# Substitutions in a minibinder against a four helix bundle protein

The target, a four helix bundle protein or one domain of it: MSYQKYRVKSPIKSFRDLEVYQKTIELSNGITTLPFLKGEEFEKDCEEIKAAAEKIPKLIAEAYGDRFDSHELAHKKITHAVSLSANMITKIDLLREKFSGNKEEKEELDKLLTKYQAQKRKILNLRSAWVRIAEMYPDKKKQN

The starting minibinder, 92 residues long: MTIVEEFKEVLKEMRKVVKKEFEKSGGKDYVLNIFLQFIDNFLENGGDDIPKDEFLKYVDNIYQLGKDNSDLSEDIKKKSEKVKEFVERLKQ

Predicted starting complex, target first:
Amino acid sequence: MSYQKYRVKSPIKSFRDLEVYQKTIELSNGITTLPFLKGEEFEKDCEEIKAAAEKIPKLIAEAYGDRFDSHELAHKKITHAVSLSANMITKIDLLREKFSGNKEEKEELDKLLTKYQAQKRKILNLRSAWVRIAEMYPDKKKQN
Amino acid sequence: MTIVEEFKEVLKEMRKVVKKEFEKSGGKDYVLNIFLQFIDNFLENGGDDIPKDEFLKYVDNIYQLGKDNSDLSEDIKKKSEKVKEFVERLKQ
């Protein structure tokens, strides 16, 4: 059986059509409005959170571009996106516990964290699906 | 019915529930797109002459794809459990 024997008819024509890409872009924009980001004592952590949030969709797009040419590169990039997601979620949660914000601020942070956890799960499932592809349709590089 | 024909009937049921979820995503869930392509390739190309080890490998991959997406739909979860039964039958 060949995964690519026939032309694939799909509404997904580029990485920009991927729901996980679109959602992580949307969430990245939401990061810039976090109320505790204005605290000087948290400035470095907030910069790291923003950088990770911007990098995650870039890694997804790059992994998507590599998906057929190099399973190894796609796997490394998508794994990096997972790691950044986990680290960023942990940093936001720790900052939330240190910050004596009001109930509404904590609720907004909880919603954001829930949405990032959902997208991290989607990124993990994408990695798993590419493992299934690699298992059934190995890279042509092995055919040497 | 042969075991491959039995499995294809379960795949047709799985295809319906996965396609429903894919359409709910507006066609943007790439993992569900991959899942549909795996199903369609077997429905079109899978036959009774498939070696047992290749068939088990395919059935296990379908099971894992279903398990990964079982949180999206109770129907996907139910069909994945039916696929698991084929994994168990093929391992004996």

The site combined a loop near the target's N terminus (Val8 to Ile12), neighbouring Leu18, Glu19 and Gln22, and a helical face running from Arg121 to Met136. That face was basic at one end and largely hydrophobic around Ala129, Ile133 and Met136. The binder met the site mainly through helices 2 and 3 and the loop before helix 2.

All structures and outcomes here were computed, and none of these binders was made or assayed. Each variant was built on the running best and compared with it. Substituted residues are always the binder's, and their contact partners the target's.

## Ile34 to Tyr

Ile34, in helix 2, rested against the target's Ala129 and Ile133. Tyrosine was predicted to be severely damaging, and no reliable binding arrangement emerged. Its ring was probably too large for this close hydrophobic fit.

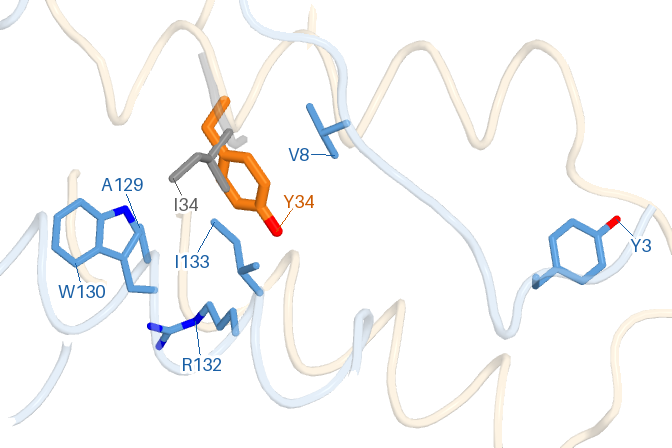
Ile34 to Tyr near target Ala129 and Ile133, with the old side chain gray, the new one orange and target residues blue. In every panel, a dashed line is a polar contact in that particular model; the description keeps to bonds found in a majority of the models.

## Tyr30 to His, Tyr58 to Met and Leu65 to Pro

Tyr30 of helix 2 lay among the target's Ile12, Leu18, Tyr64, Leu126 and Trp130 and hydrogen-bonded to Arg67. In helix 3, Tyr58 had no stable partner, while Leu65 touched Ala129 and Arg132. The combination was predicted to be highly damaging, leaving the binder's placement uncertain. Proline may have disrupted helix 3, although its effect was not isolated.

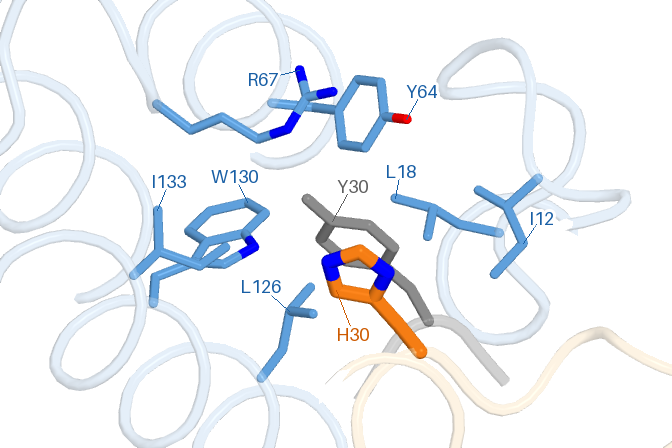
Tyr30 to His among target Leu18, Tyr64, Arg67 and Trp130.

## Phe42 to Glu

Phe42, in helix 2, made no consistent target contact. Glutamate was severely damaging in the prediction, which gave no dependable complex. The ring may have supported the binder's own core, where a charge would be costly.

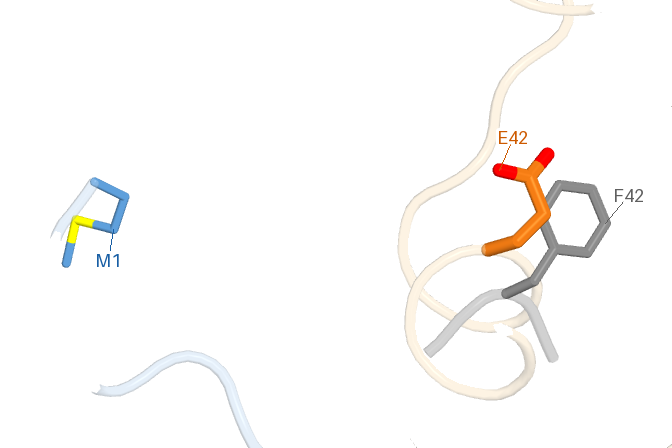
Phe42 to Glu, with target Met1.

## Gln37 to Leu

Gln37 of helix 2 hydrogen-bonded to the target's Tyr3 and touched Val8. Leucine was predicted to be damaging. It still met Val8 but could not form the hydrogen bond, suggesting that a polar tip mattered here. Elsewhere, binder Lys28 lost its backbone bond to Glu19.

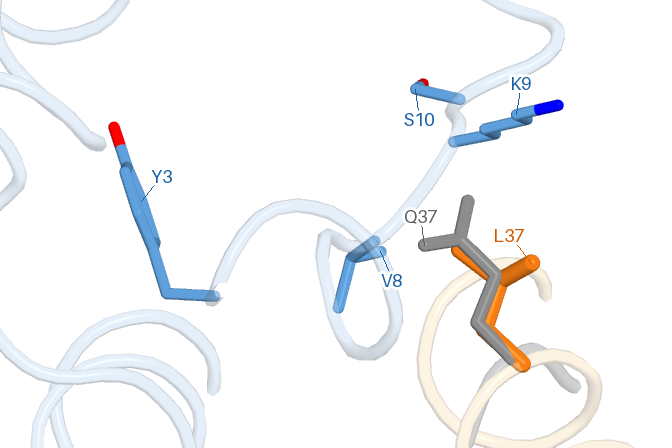
Gln37 to Leu beside target Tyr3 and Val8.

## Asp29 to Leu, Val31 to Ala and Asp68 to Thr

Loop residue Asp29 formed a salt bridge with the target's Lys122, close to acidic Glu19. Val31 of helix 2 touched Asn125, Leu126 and Ala129, and Asp68 of helix 3 hydrogen-bonded to Asn125 and Ser128. Together the substitutions were predicted to be very damaging. The binder could not be placed convincingly, perhaps because it had lost acidic groups facing a basic surface.

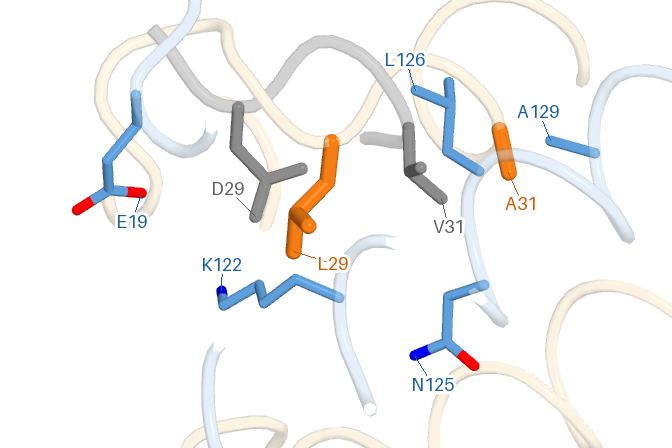
Val31 to Ala and Asp29 to Leu, overlaid on the earlier pose, near target Lys122 and Asn125.

## Lys28 to Tyr, Gln64 to Tyr and Asp71 to Gln

Lys28, in the loop, hydrogen-bonded to the target's Gln22 and the backbone of Glu19. In helix 3, Gln64 leaned on Arg132 and Asp71 had no regular partner. This variant was predicted to be tolerated, with little change, and was not kept. Binder Tyr28 shifted to Pro11 and Asp17, while binder Tyr64 stayed against Arg132. New binder contacts with Val8 may have offset the lost bonds.

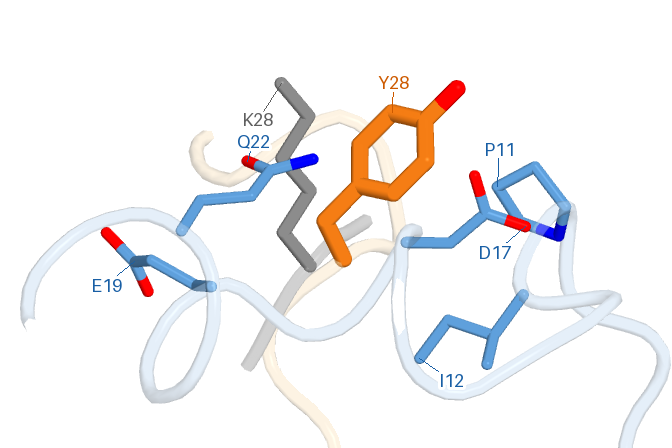
Lys28 to Tyr near target Pro11, Asp17, Glu19 and Gln22.

## Tyr30 to Trp

Tyr30 occupied the target pocket around Leu18 and Trp130, bonding to Arg67. The computed effect of tryptophan was severely damaging. It retained most neighbours but lost Ile12 and the hydrogen bond, so the larger ring probably fitted poorly.

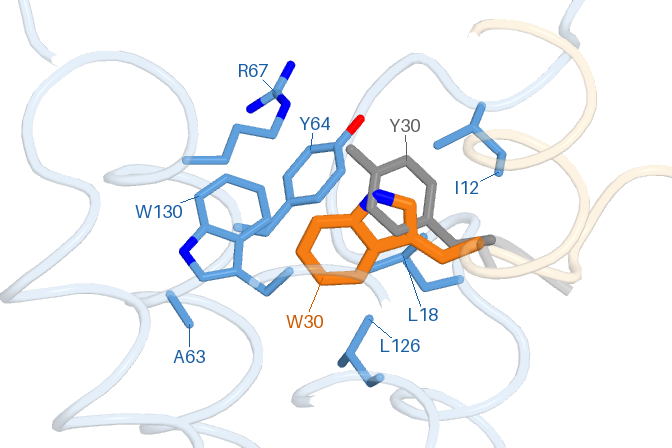
Tyr30 to Trp among target Ile12, Leu18, Arg67 and Trp130.

## Tyr58 to Trp

Tyr58, in helix 3, had no lasting contact with the target. Tryptophan was predicted to be advantageous, and this variant became the running best. The indole reached Met136, plausibly extending the hydrophobic interface over its flexible side chain. Binder Asn45 also gained contact with Met1, while Asn33 lost its bond to Ser10.

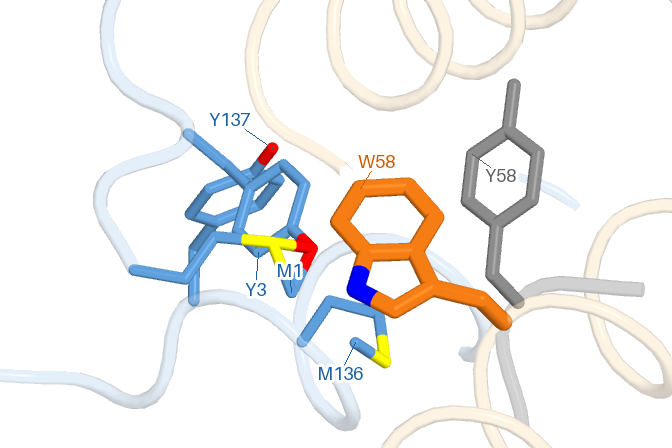
Tyr58 to Trp beside target Met136 and Tyr137.

## Gly27 to Asn, Tyr30 to Pro and Leu36 to Arg

The backbone of loop residue Gly27 bonded to the target's Ser10. In helix 2, Tyr30 filled its pocket and Leu36 touched Val8. The set was predicted to be damaging. Asn27 met Pro11, Pro30 kept only Leu18 and Leu126, and Arg36 merely grazed the target's loop. Reduced packing or altered backbone geometry could have been responsible.

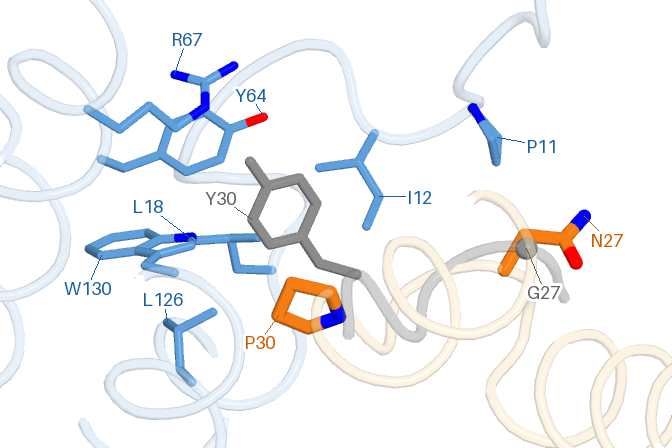
Tyr30 to Pro and Gly27 to Asn near target Pro11, Leu18 and Leu126.

## Gly26 to Asp, Lys28 to Ile and Ile34 to Arg

In the binder's loop, Gly26 brushed Pro11 and Lys28 sat loosely near Glu19 and Gln22, while Ile34 covered Ala129 and Ile133. Modelling rated the variant highly damaging and found no trustworthy pose. A long, charged arginine on that hydrophobic patch was a likely contributor, consistent with the earlier tyrosine result.

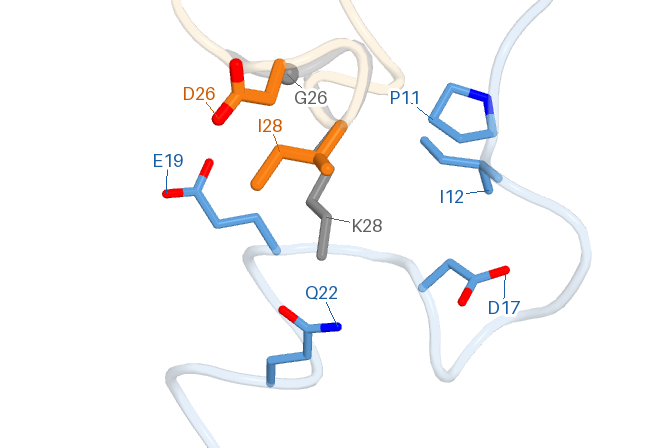
Lys28 to Ile and Gly26 to Asp, overlaid on the earlier pose, near target Pro11 and Glu19.

## Gln37 to Asn

In the running best, Gln37 only skimmed the target's Tyr6 and Val8. Shortening it was predicted to be advantageous, so Asn37 was carried forward with Trp58. It lay against Tyr3 and Val8 and hydrogen-bonded to the Val8 backbone. The shorter amide apparently suited the distance to this loop.

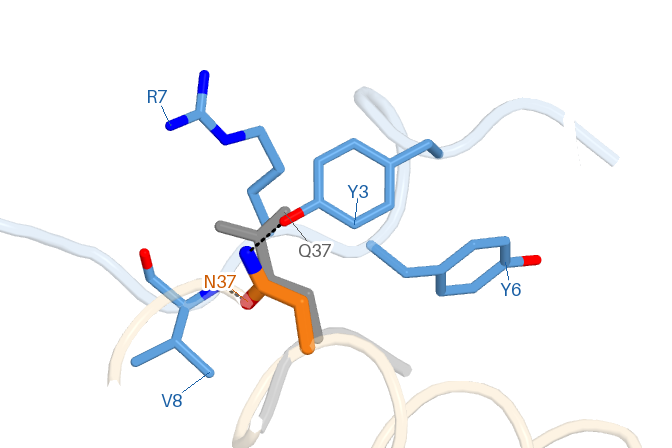
Gln37 to Asn beside target Tyr3, Tyr6 and Val8.

## Tyr30 to Ile, Asn61 to Asp and Tyr63 to Phe

Tyr30 sat in its pocket, bonded to the target's Arg67. In helix 3, Asn61 hydrogen-bonded to Arg132 and touched Met136, whereas Tyr63 had no stable partner. The predicted result was severely damaging. Ile30 lost Arg67, Leu126 and Trp130. Asp61 formed a salt bridge with Arg132 but left Met136 and lay near Glu135, so repulsion may have added to the packing changes.

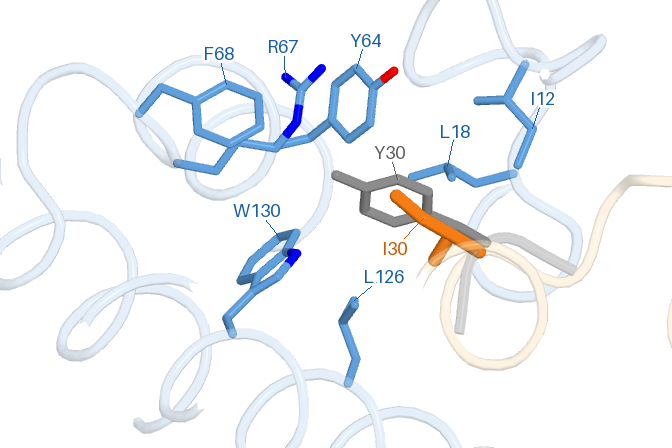
Tyr30 to Ile among target Ile12, Leu18 and Tyr64.

## Gly26 to Ala, Phe38 to Tyr and Asp71 to Leu

Phe38 of helix 2 nestled among the target's Arg132, Ile133, Met136 and Tyr137. Gly26 and Asp71 made glancing contact with Pro11 and Arg121, respectively. These substitutions were predicted to be very damaging. Tyr38 lost Ile133 and Tyr137, hinting that its hydroxyl was hard to accommodate, though the other changes may have contributed.

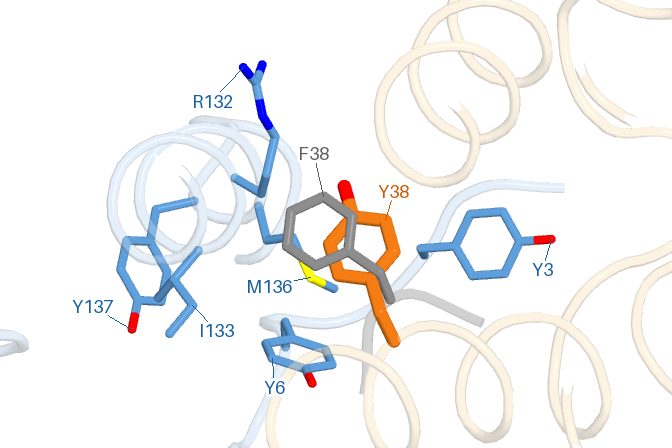
Phe38 to Tyr among target Arg132, Ile133, Met136 and Tyr137.

## Gly27 to Lys

Gly27 lightly touched the target's loop from Ser10 to Ile12. Lysine here was predicted to be damaging. It lay against Pro11, and binder Asn33 regained its Ser10 bond, but Leu36 lost Val8. The binder's loop may have favored a conformation more accessible to glycine.

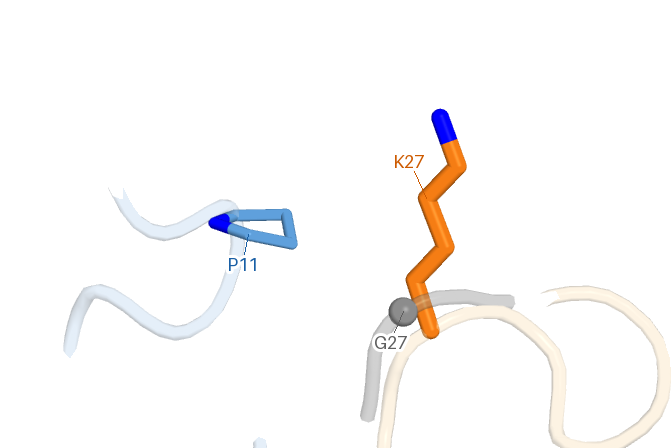
Gly27 to Lys beside target Pro11.

## Asn45 to Val

Asn45, late in helix 2, just reached the target's Met1. The prediction for valine was severely damaging. Val45 met Tyr3, and contacts along the target's loop shifted, but these changes did not explain so large an effect.

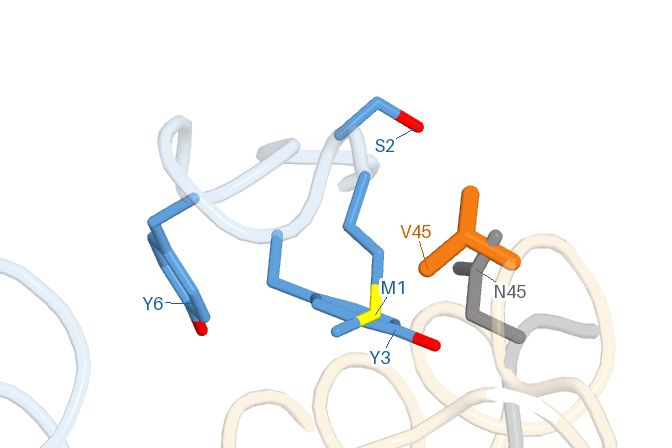
Asn45 to Val near target Met1 and Tyr3.

## Asp40 to Pro

Asp40, within helix 2, grazed the target's Val8. Proline was predicted to be highly damaging. It had no steady partner, and farther away binder Val31 lost Leu126 and Lys28 lost its packing against Glu19. Lacking a backbone amide hydrogen, proline probably distorted the helix.

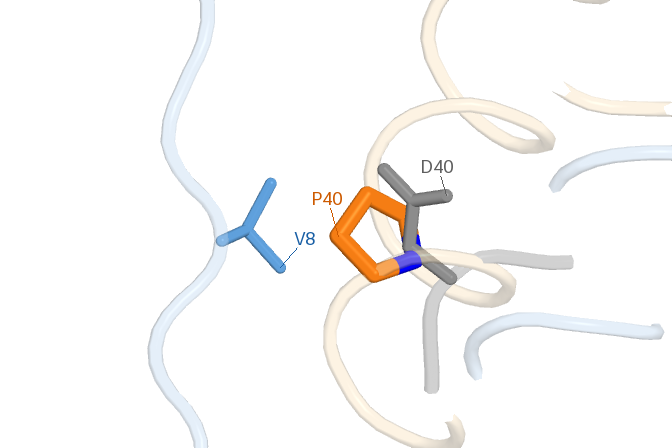
Asp40 to Pro, with target Val8.

## Tyr30 to Ala, Val31 to Ala and Leu72 to Asp

Tyr30 filled its pocket, Val31 touched the target's Asn125, Leu126 and Ala129, and Leu72 of helix 3 scarcely reached Lys122. This variant was predicted to be advantageous and became the running best. Ala30 only brushed the pocket and Ala31 kept just Asn125, but Asp72 formed salt bridges with Arg121 and Lys122. Charge pairing may have outweighed the lost packing, or the alanines may have steadied helix 2. No substitution was tested alone.

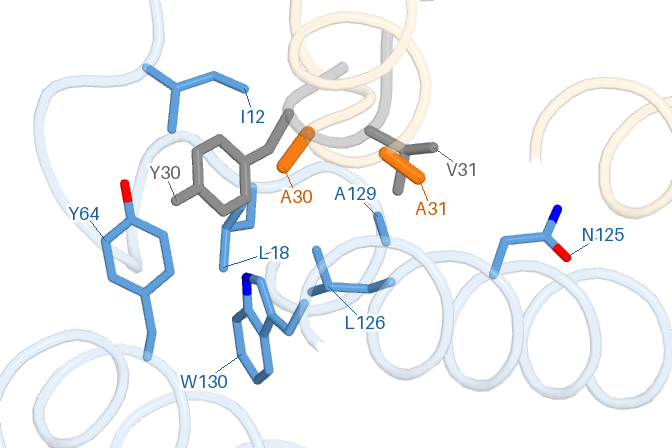
Tyr30 to Ala and Val31 to Ala near target Leu18, Asn125 and Leu126.

## Asn37 to Lys, Trp58 to Glu and Asp72 to Trp

Asn37 touched the target's Val8, Trp58 covered Met136, and Asp72 paired with Arg121 and Lys122. Replacing them was predicted to be damaging. Lys37 left Val8, Glu58 still met Met136, and Trp72 lay against Arg121, Lys122 and Asn125 without salt bridges. A new bridge from binder Asp71 to Arg121 may have partly offset the losses.

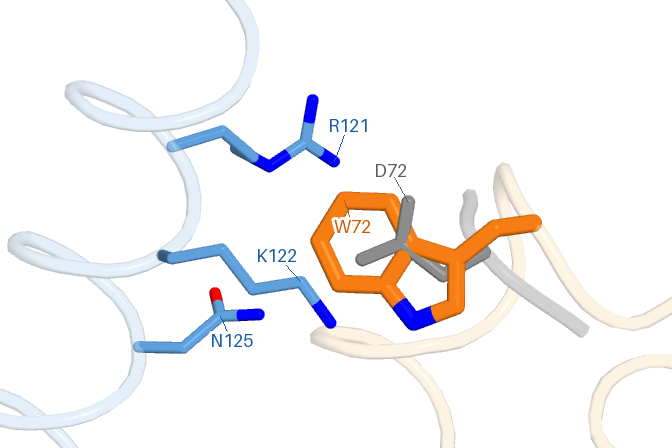
Asp72 to Trp beside target Arg121, Lys122 and Asn125.

## Asn41 to Ile

Asn41 of helix 2 hydrogen-bonded to the target's Tyr137. Isoleucine was predicted to be tolerated, essentially neutral, and was not retained. It settled against Tyr3 and Tyr6, while binder Phe38 lost Tyr137. New hydrophobic contact seemingly balanced what was given up.

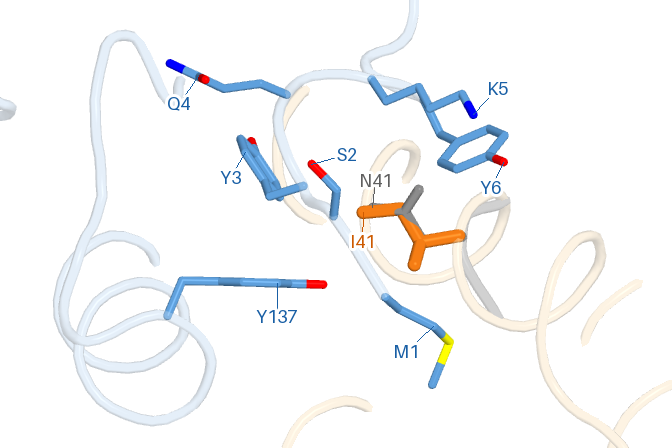
Asn41 to Ile near target Tyr3, Tyr6 and Tyr137.

## The final design and what the target favors

The best design overall: MTIVEEFKEVLKEMRKVVKKEFEKSGGKDAALNIFLNFIDNFLENGGDDIPKDEFLKWVDNIYQLGKDNSDDSEDIKKKSEKVKEFVERLKQ

It carried Tyr30 to Ala, Val31 to Ala, Gln37 to Asn, Tyr58 to Trp and Leu72 to Asp. Together these were predicted to be highly advantageous over the start, with a confidently modelled interface.

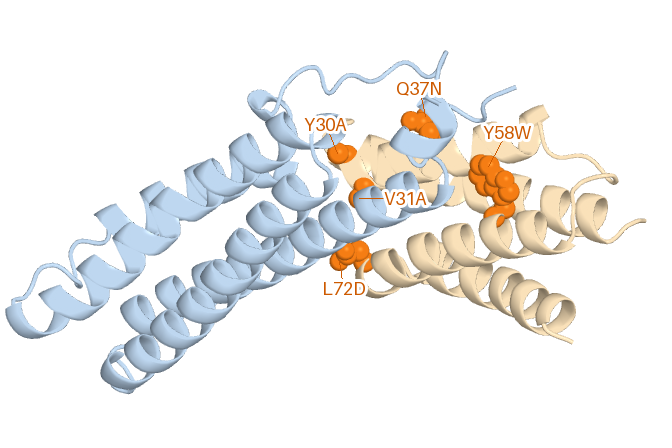
The final complex, with the target pale blue, the binder pale orange and substituted side chains as orange spheres.

The predictions favored a closely fitted hydrophobic center, with binder Ile34 and Leu65 over Ala129, Phe38 against Ile133 and Tyr137, and Trp58 on Met136. Around it they favored short amides, with Asn37 at Val8 and Asn61 at Arg132, and acids at binder positions 29 and 72 facing the basic patch of Arg121 and Lys122. Only the gains from Trp58 and Asn37 were isolated. Binder position 41 accepted either an amide or isoleucine, and position 30 did not need a ring, at least alongside Ala31 and Asp72.

The predictions disfavored extra bulk at binder positions 30 and 34, leucine at 37, lysine at 27, valine at 45 and proline in the middle of an interface helix. They also favored keeping Phe42 over introducing an acid there, even though it made no steady contact with the target.